# Designing an antibody Fv against a Vibrio parahaemolyticus ParB N-terminal domain-containing protein

Target sequence: MMKHYTLEQIDPRQLVLDERFQSRQTQLIGNKADRAASINSRQRQLKNILTSIENGNGIREPIEAYEIYGELYVVSGFHRTEACHVFLKDNPSKVLSVPVKVYRGYTEAEAYLDSLTKNIEHRTRYSLRSV

Starting Fv, numbered sequentially along each chain: VH: DVQLQESGPSLVKPSQTLSLTCSVTGDLFRRIRASWIRKFPGNRLEYMGYVQNYDVAYYNPSLKSRISITRDTSKNQYYLDLNSVTTEDTATYYCANGALIYWGQGTLVTVSA VL: DIVLTQSPATLSVTPGNSVSLSCRASQSISNRLHWYQQKSHESPRLLIKYASTRESGIPSRFRGRGRGTRFRLSINSVETEDFGMYFCQQSKTAPRTFGGGTKLEIK

The predicted pose of the binder on its target:
């Protein structure tokens, strides 16, 4: 059965990044060269997304988040969210609103399981994409 | 079950830096966003700011030149530093999660010469 | 900043009677209004989130309603443990802000 969500415009400051919902693949890379390459790729993705936001192009693909204990935990769109956070840190007076699929009424375990599925699918589809 | 507890000095002199620690225990989401809130004499509450994953912080603009909120995830601790305090900073200081559901017990800090 | 104005400042009630507390926002905050209770020597306790949704463990005698700029918290058949301060808090626009509070006291 498909999970229910609402599509909302959310201030990214309300979105919580928890590393448990992020892919563990980059955390499990053991050799030095693979760790360095993963870090550099993440930094490049962040810079590309940040440039898009700075140019006014915003975030096109919705971020996905679960409401857990009244907070919105990101399960898809970690790099997009991180870029928004960096932008707002450097521009504290600016208002930014991004599209988010918000899932309510689900458990922490359901959110975690969904995050595993979405992170695998995202890596397969978008491994070479920016924003 | 999230438990938060504030600790630090109860008396600070004007012009000094007020420094407080929030210790968090008992929750699987140990990297939750931590907020600081203060309650002035007369029951006025002010949201001060938060820090979360990747050291992303938000500071209330009324405090932005004086406030720093940081964390040490290895210790499950969050920190508040408020610089250049005056007697107007006398308040009860609370830490809480980002949703403001779990609160510490609060600690009264008096700023006095 | 969004200013939240609570009224009345003090509300005296005999246990068993019902009361209604008001919170008005200086601009629309949709349903992003939350209600807290703070008893003497305690930390704030979340009662109602998103204007009308009770937090887990909150008795059904607490009911919230409203949207936009006008919000109310109702307490049906006030009990002795209900006396204390009540604050509204908005989360629509940063910074989060709180109302000035309503003191609920025994008549």
């Amino acid at each position: 059965m498909m999970k229910h969500y609402t599509l909302e415009q959310i201030d990214p400051r309300q979105l919580v990044l928890d590393e448990r919902f992020q892919s563990r693949q980059t955390q499990l890379i053991g050799n030095k060269a693979d760790r360095a390459a993963s870090i550099n790729s993440r930094q490049r993705q962040l810079k590309n997304i940040l440039t898009s936001i700075e140019n006014g192009n915003g975030i096109r693909e919705p971020i996905e988040a679960y409401e857990i204990y009244g907070e919105l935990y990101v399960v898809s769109g970690f790099h997009r969210t991180e870029a928004c956070h960096v932008f707002l840190k450097d521009n504290p007076s600016k208002v930014l609103s991004v599209p988010v699929k918000v899932y309510r009424g689900y458990t922490e375990a359901e959110a975690y399981l969904d995050s595993l599925t979405k992170n695998i699918e995202h890596r397969t589809r978008y491994s070479l994409r920016s924003v | 079950d999230v438990q938060l507890q504030e600790s630090g000095p109860s008396l600070v002199k004007p012009s000094q830096t007020l420094s407080l620690t929030c210790s968090v225990t008992g929750d699987l989401f140990r990297r939750i966003r931590a907020s600081w809130i203060r309650k002035f004499p007369g029951n006025r509450l002010e949201y001060m700011g938060y820090v979360q994953n990747y050291d992303v912080a938000y500071y209330n603009p009324s405090l932005k030149s004086r406030i720093s909120i940081t964390r040490d995830t290895s210790k499950n601790q969050y920190y508040l530093d408020l610089n250049s305090v005056t007697t107007e900073d006398t308040a009860t200081y609370y830490c809480a999660n980002g949703a403001l559901i779990y609160w510490g017990q609060g600690t009264l800090v008096t700023v006095s010469a | 900043d969004i200013v939240l104005t609570q009224s009345p400042a003090t509300l005296s009630v005999t246990p068993g009677n019902s009361v209604s507390l008001s919170c008005r926002a200086s601009q629309s905050i949709s349903n992003r209004l939350h209600w807290y209770q703070q008893k003497s020597h305690e930390s704030p306790r979340l009662l109602i989130k998103y204007a009308s949704t009770r937090e887990s463990g909150i008795p059904s005698r607490f009911r919230g309603r409203g949207r936009g700029t006008r919000f109310r918290l109702s307490i049906n058949s006030v009990e002795t443990e209900d006396f204390g301060m009540y604050f509204c808090q908005q989360s629509k626009t940063a910074p989060r802000t709180f109302g000035g509070g309503t003191k609920l006291e025994i008549k």

Every structure and binding outcome here is computed rather than measured.

## Variant 1

Problem: Does heavy-chain L28P+R31D weaken binding?

Solution: Yes, it is predicted to bind more weakly than the starting design, which remains the incumbent. In CDR-H1, L28 hydrogen-bonds through its backbone to target R20, and R31 forms a salt bridge with target E19. The variant cannot be placed reliably; proline may distort the loop, or aspartate may repel E19.

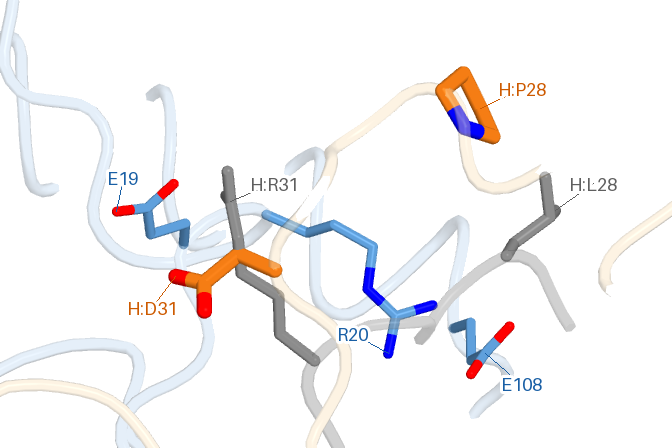
Heavy-chain L28P+R31D near target E19, R20 and E108, with old side chains gray, new ones orange and target residues blue. Only one of the repeated predictions is pictured each time, with dashes for its possible hydrogen bonds; only those that persist from model to model count as bonds in the text.

## Variant 2

Problem: I'm tempted to drop light-chain Y50S. Would we miss a better binder?

Solution: No, predicted binding is about the same, so the incumbent stays. This CDR-L2 tyrosine only grazes target E67 and G70, so there is probably little to lose. Serine makes no lasting contact, while heavy-chain L28 picks up target Y69.

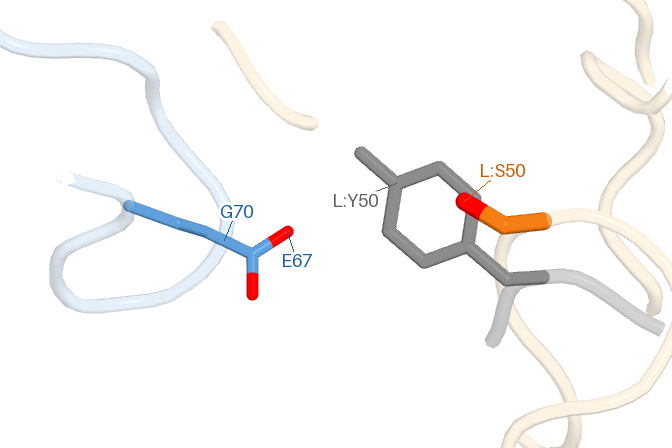
Light-chain Y50S beside target E67 and G70.

## Variant 3

Problem: How does heavy-chain R31V+Q52D look for binding?

Solution: Poor; predicted binding deteriorates, and we keep the incumbent. The pose becomes uncertain. Valine cannot replace R31's salt bridge to target E19, and aspartate puts a charge in CDR-H2 where Q52 brushes target R13, L15, V16, L17 and H85. Either could be responsible.

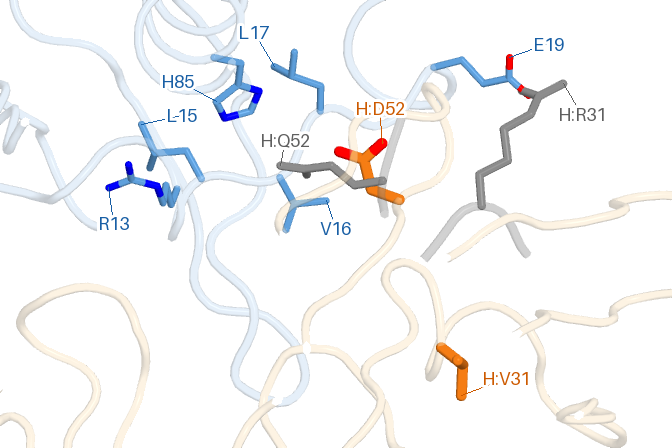
Heavy-chain R31V+Q52D with target R13, L15–L17, E19 and H85.

## Variant 4

Problem: Does heavy-chain A57T+I101F make this a weaker binder?

Solution: No, a stronger one by prediction, and it becomes the incumbent. In CDR-H3, I101 rests against target Y69; the broader phenylalanine also reaches G70. Heavy-chain R33 gains contact with target V16. Neither residue at CDR-H2 position 57 holds a contact, so aromatic packing is a plausible explanation, though neither substitution is tested alone.

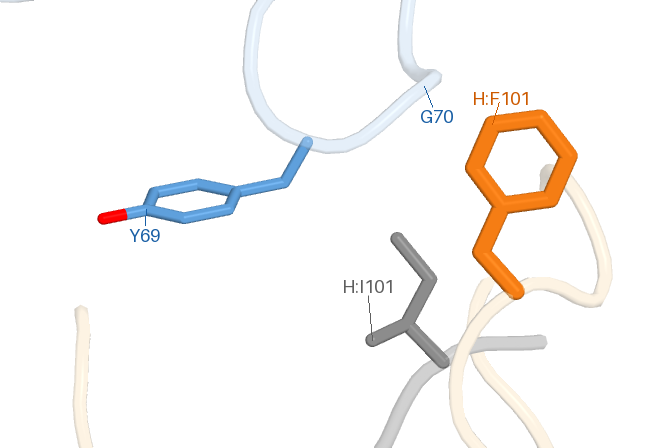
Heavy-chain I101F against target Y69 and G70.

## Variant 5

Problem: Would dropping heavy-chain Y50L cost us a better binder?

Solution: No, drop it; predicted binding declines. This CDR-H2 tyrosine lies against target R13 and hydrogen-bonds to its backbone. Leucine has neither ring nor hydroxyl, which may explain why no dependable pose emerges.

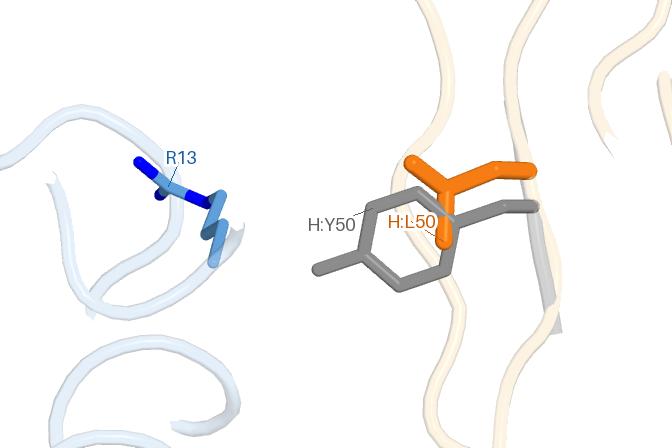
Heavy-chain Y50L beside target R13.

## Variant 6

Problem: What is the outlook for heavy-chain Y50D+F101Q?

Solution: Very poor; predicted binding falls sharply, and the incumbent stands. Small or flexible polar side chains replace two rings, Y50 on target R13 and F101 on target Y69 and G70. The pose is unresolved, perhaps because both patches lose their packing.

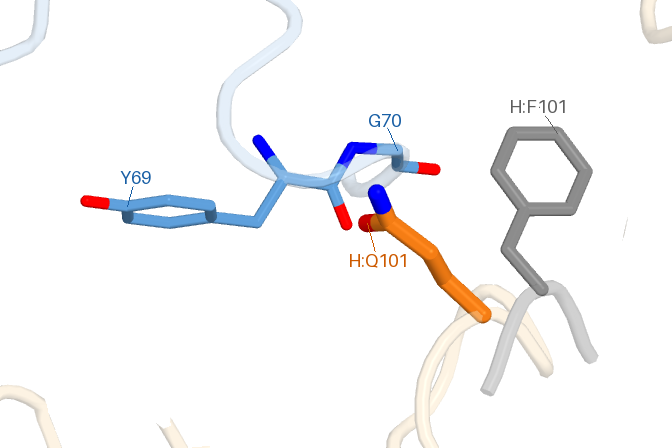
Heavy-chain F101Q near target Y69 and G70.

## Variant 7

Problem: Does heavy-chain I32N weaken binding?

Solution: No, predicted binding is essentially unchanged, and the incumbent stays. In CDR-H1, isoleucine presses against target V16 and D18. Asparagine instead hydrogen-bonds to D18 and contacts target Y73, apparently an even trade.

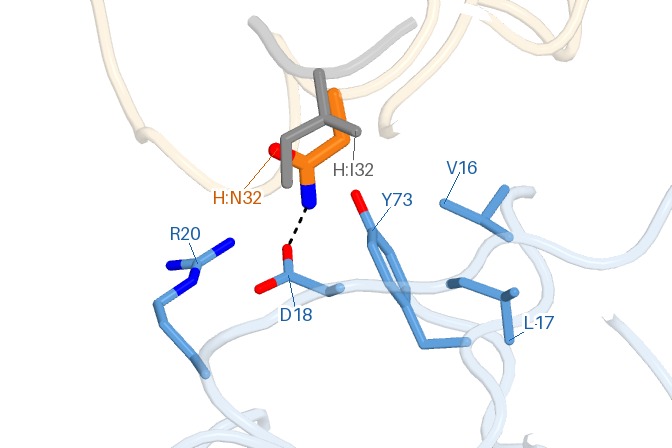
Heavy-chain I32N among target V16, L17, D18, R20 and Y73.

## Variant 8

Problem: I'm tempted to drop heavy-chain L28A+F29D. Would a better binder go with it?

Solution: No, it is expected to bind about as well, so we retain the incumbent. L28 contacts target R20, while F29 nestles against target R20, F21 and E108 and hydrogen-bonds through its backbone to Y73. Only a faint touch from D29 to R20 remains. Heavy-chain I32 loses target D18, and heavy-chain Y54 exchanges its hydrogen bond to target Q22 for packing on F78. The contacts do not explain why so much loss costs so little.

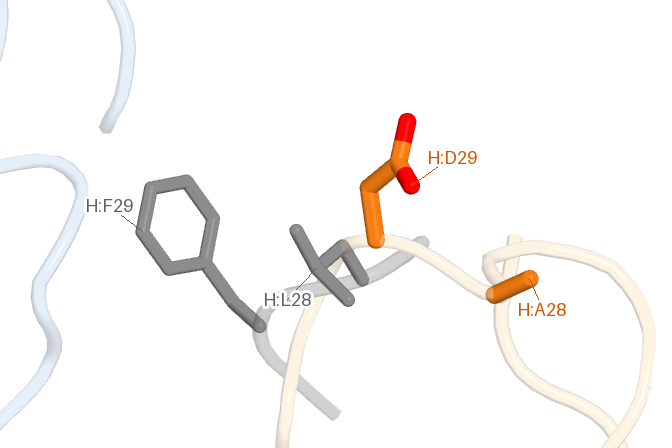
Heavy-chain L28A+F29D, with the old binder overlaid on the new pose and no target residue near enough to draw.

## Variant 9

Problem: How does heavy-chain I32L+G98L look?

Solution: Very poor; predicted binding drops steeply, leaving the incumbent in place. I32 contacts target V16 and D18, and G98 in CDR-H3 makes a backbone hydrogen bond to target E71. The variant has no trustworthy pose. Since position 32 tolerates asparagine, crowding at 98 is the likelier cause, though unproven.

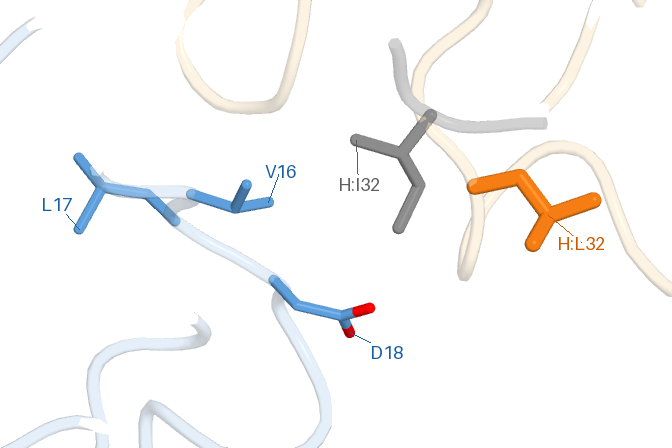
Heavy-chain I32L near target V16, L17 and D18.

## Variant 10

Problem: Does heavy-chain Q52L+G98Y make this a weaker binder?

Solution: Yes, far weaker by prediction, so the incumbent holds. Q52 now hydrogen-bonds to the backbone of target L15 and L17, which leucine's side chain cannot do. Tyrosine adds bulk where G98 meets target E71. Either might account for the uncertain pose.

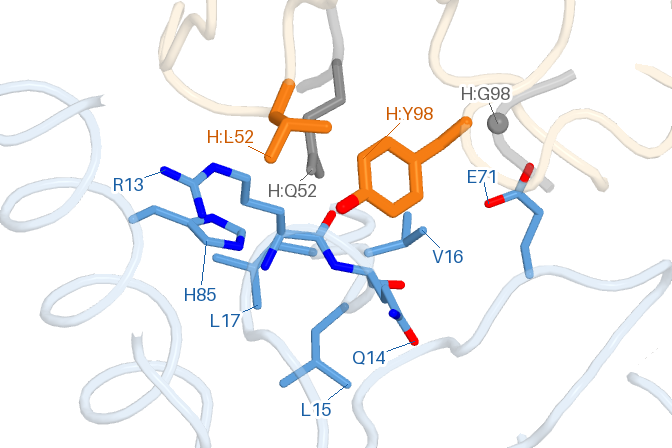
Heavy-chain Q52L+G98Y with target R13–L17, E71 and H85.

## Variant 11

Problem: If I set aside heavy-chain F29I, do I miss a better binder?

Solution: No, computed binding is about the same, and the incumbent stays. Isoleucine keeps none of F29's contacts with target R20, F21, Y73 and E108. Heavy-chain Y54 again trades target Q22 for F78, a shift that may compensate.

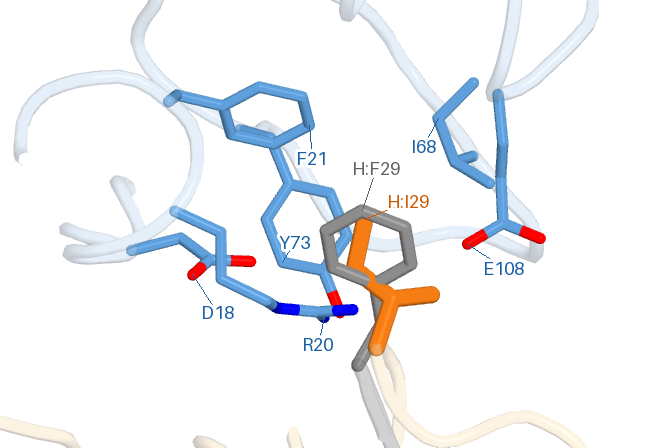
Heavy-chain F29I with target D18, R20, F21, I68, Y73 and E108.

## Variant 12

Problem: How does heavy-chain L28D+R30A look for binding?

Solution: Promising: predicted binding improves, and this becomes the incumbent. L28 rests on target R20; aspartate only skims R20 and Y73 but offers a complementary charge. Alanine keeps R30's contact with target Y69, which gains packing from heavy-chain D27 and F29 and a hydrogen bond from D27. CDR-H1 may settle better around Y69, though neither substitution can be credited alone.

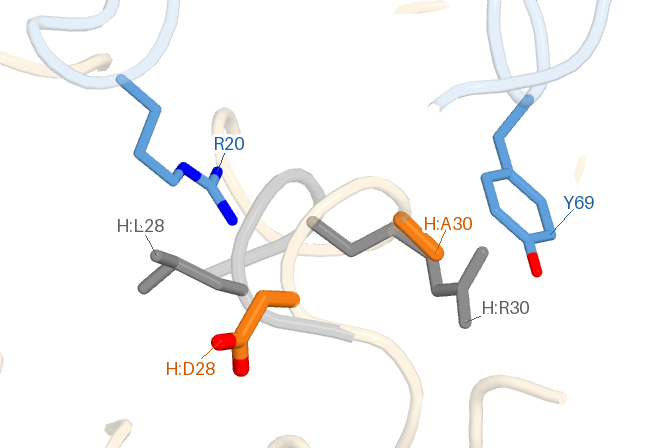
Heavy-chain L28D+R30A near target R20 and Y69.

## Variant 13

Problem: Does heavy-chain G98P weaken binding?

Solution: Yes, the predicted loss is large, and we keep the incumbent. Proline touches target E71 but has no backbone NH, and glycine's hydrogen bond disappears. Heavy-chain Q52 and Y54 also lose hydrogen bonds to target L15 and E19, respectively. All three replacements at 98 suggest a need for glycine's small size or flexibility, though only this one is isolated.

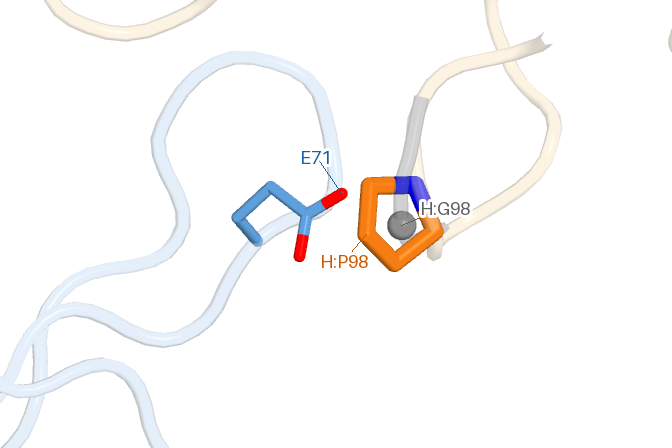
Heavy-chain G98P against target E71.

## Variant 14

Problem: I'm tempted to drop light-chain R32K. Would that mean missing a better binder?

Solution: Yes, keep it; it is predicted to bind better and becomes the incumbent. At this CDR-L1 position, both arginine and lysine form a salt bridge with target E8 and sit near the like-charged target R104. These unchanged contacts do not explain the gain.

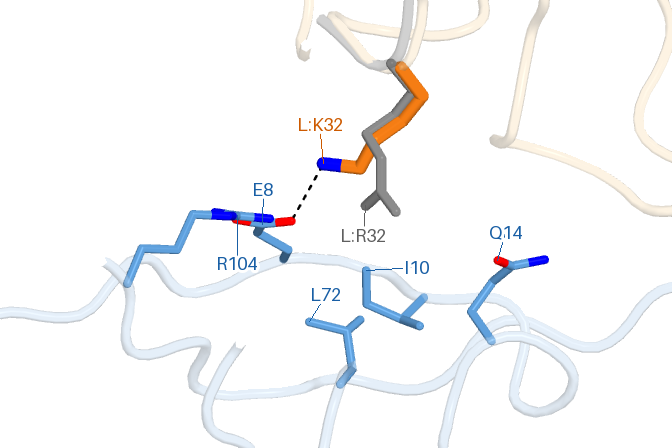
Light-chain R32K among target E8, I10, Q14, L72 and R104.

## What the predictions favor

The best design combines heavy-chain L28D+R30A+A57T+I101F with light-chain R32K. It is predicted to bind far better than the start, with a moderately confident interface.

Final sequence: VH: DVQLQESGPSLVKPSQTLSLTCSVTGDDFARIRASWIRKFPGNRLEYMGYVQNYDVTYYNPSLKSRISITRDTSKNQYYLDLNSVTTEDTATYYCANGALFYWGQGTLVTVSA VL: DIVLTQSPATLSVTPGNSVSLSCRASQSISNKLHWYQQKSHESPRLLIKYASTRESGIPSRFRGRGRGTRFRLSINSVETEDFGMYFCQQSKTAPRTFGGGTKLEIK

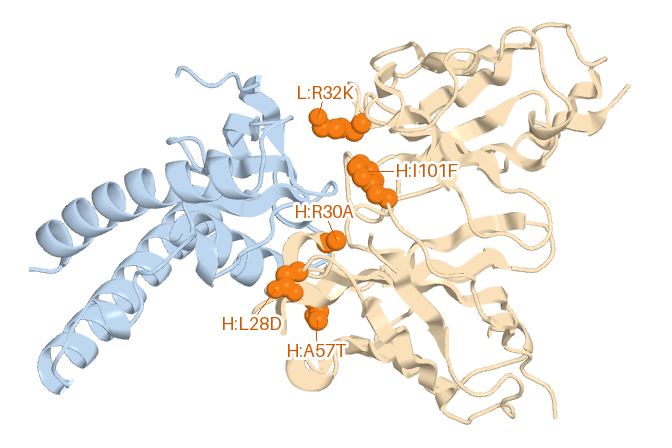
The final complex, with the target pale blue, the binder pale orange and substituted side chains as orange spheres.

Around target Y69–E71, the predictions favor glycine at heavy-chain 98, whose backbone bonds to E71 alongside heavy-chain N97 and A99. The best design also surrounds Y69 with an aromatic at heavy-chain 101 and a CDR-H1 carrying a small residue at 30 and an acid at 28, which now forms a salt bridge with target R20.

Along target R13–L17, they favor tyrosine at heavy-chain 50 and, on evidence from paired substitutions only, a hydrogen-bonding glutamine at 52. Facing target E8, lysine beats arginine at light-chain 32. Heavy-chain 29 and 32 and light-chain 50 tolerate some changes in earlier designs, although all contact the target in the final model.

The modelled results argue against bulk or proline at heavy-chain 98, removing the heavy-chain Y50 ring and, more tentatively, replacing heavy-chain R31.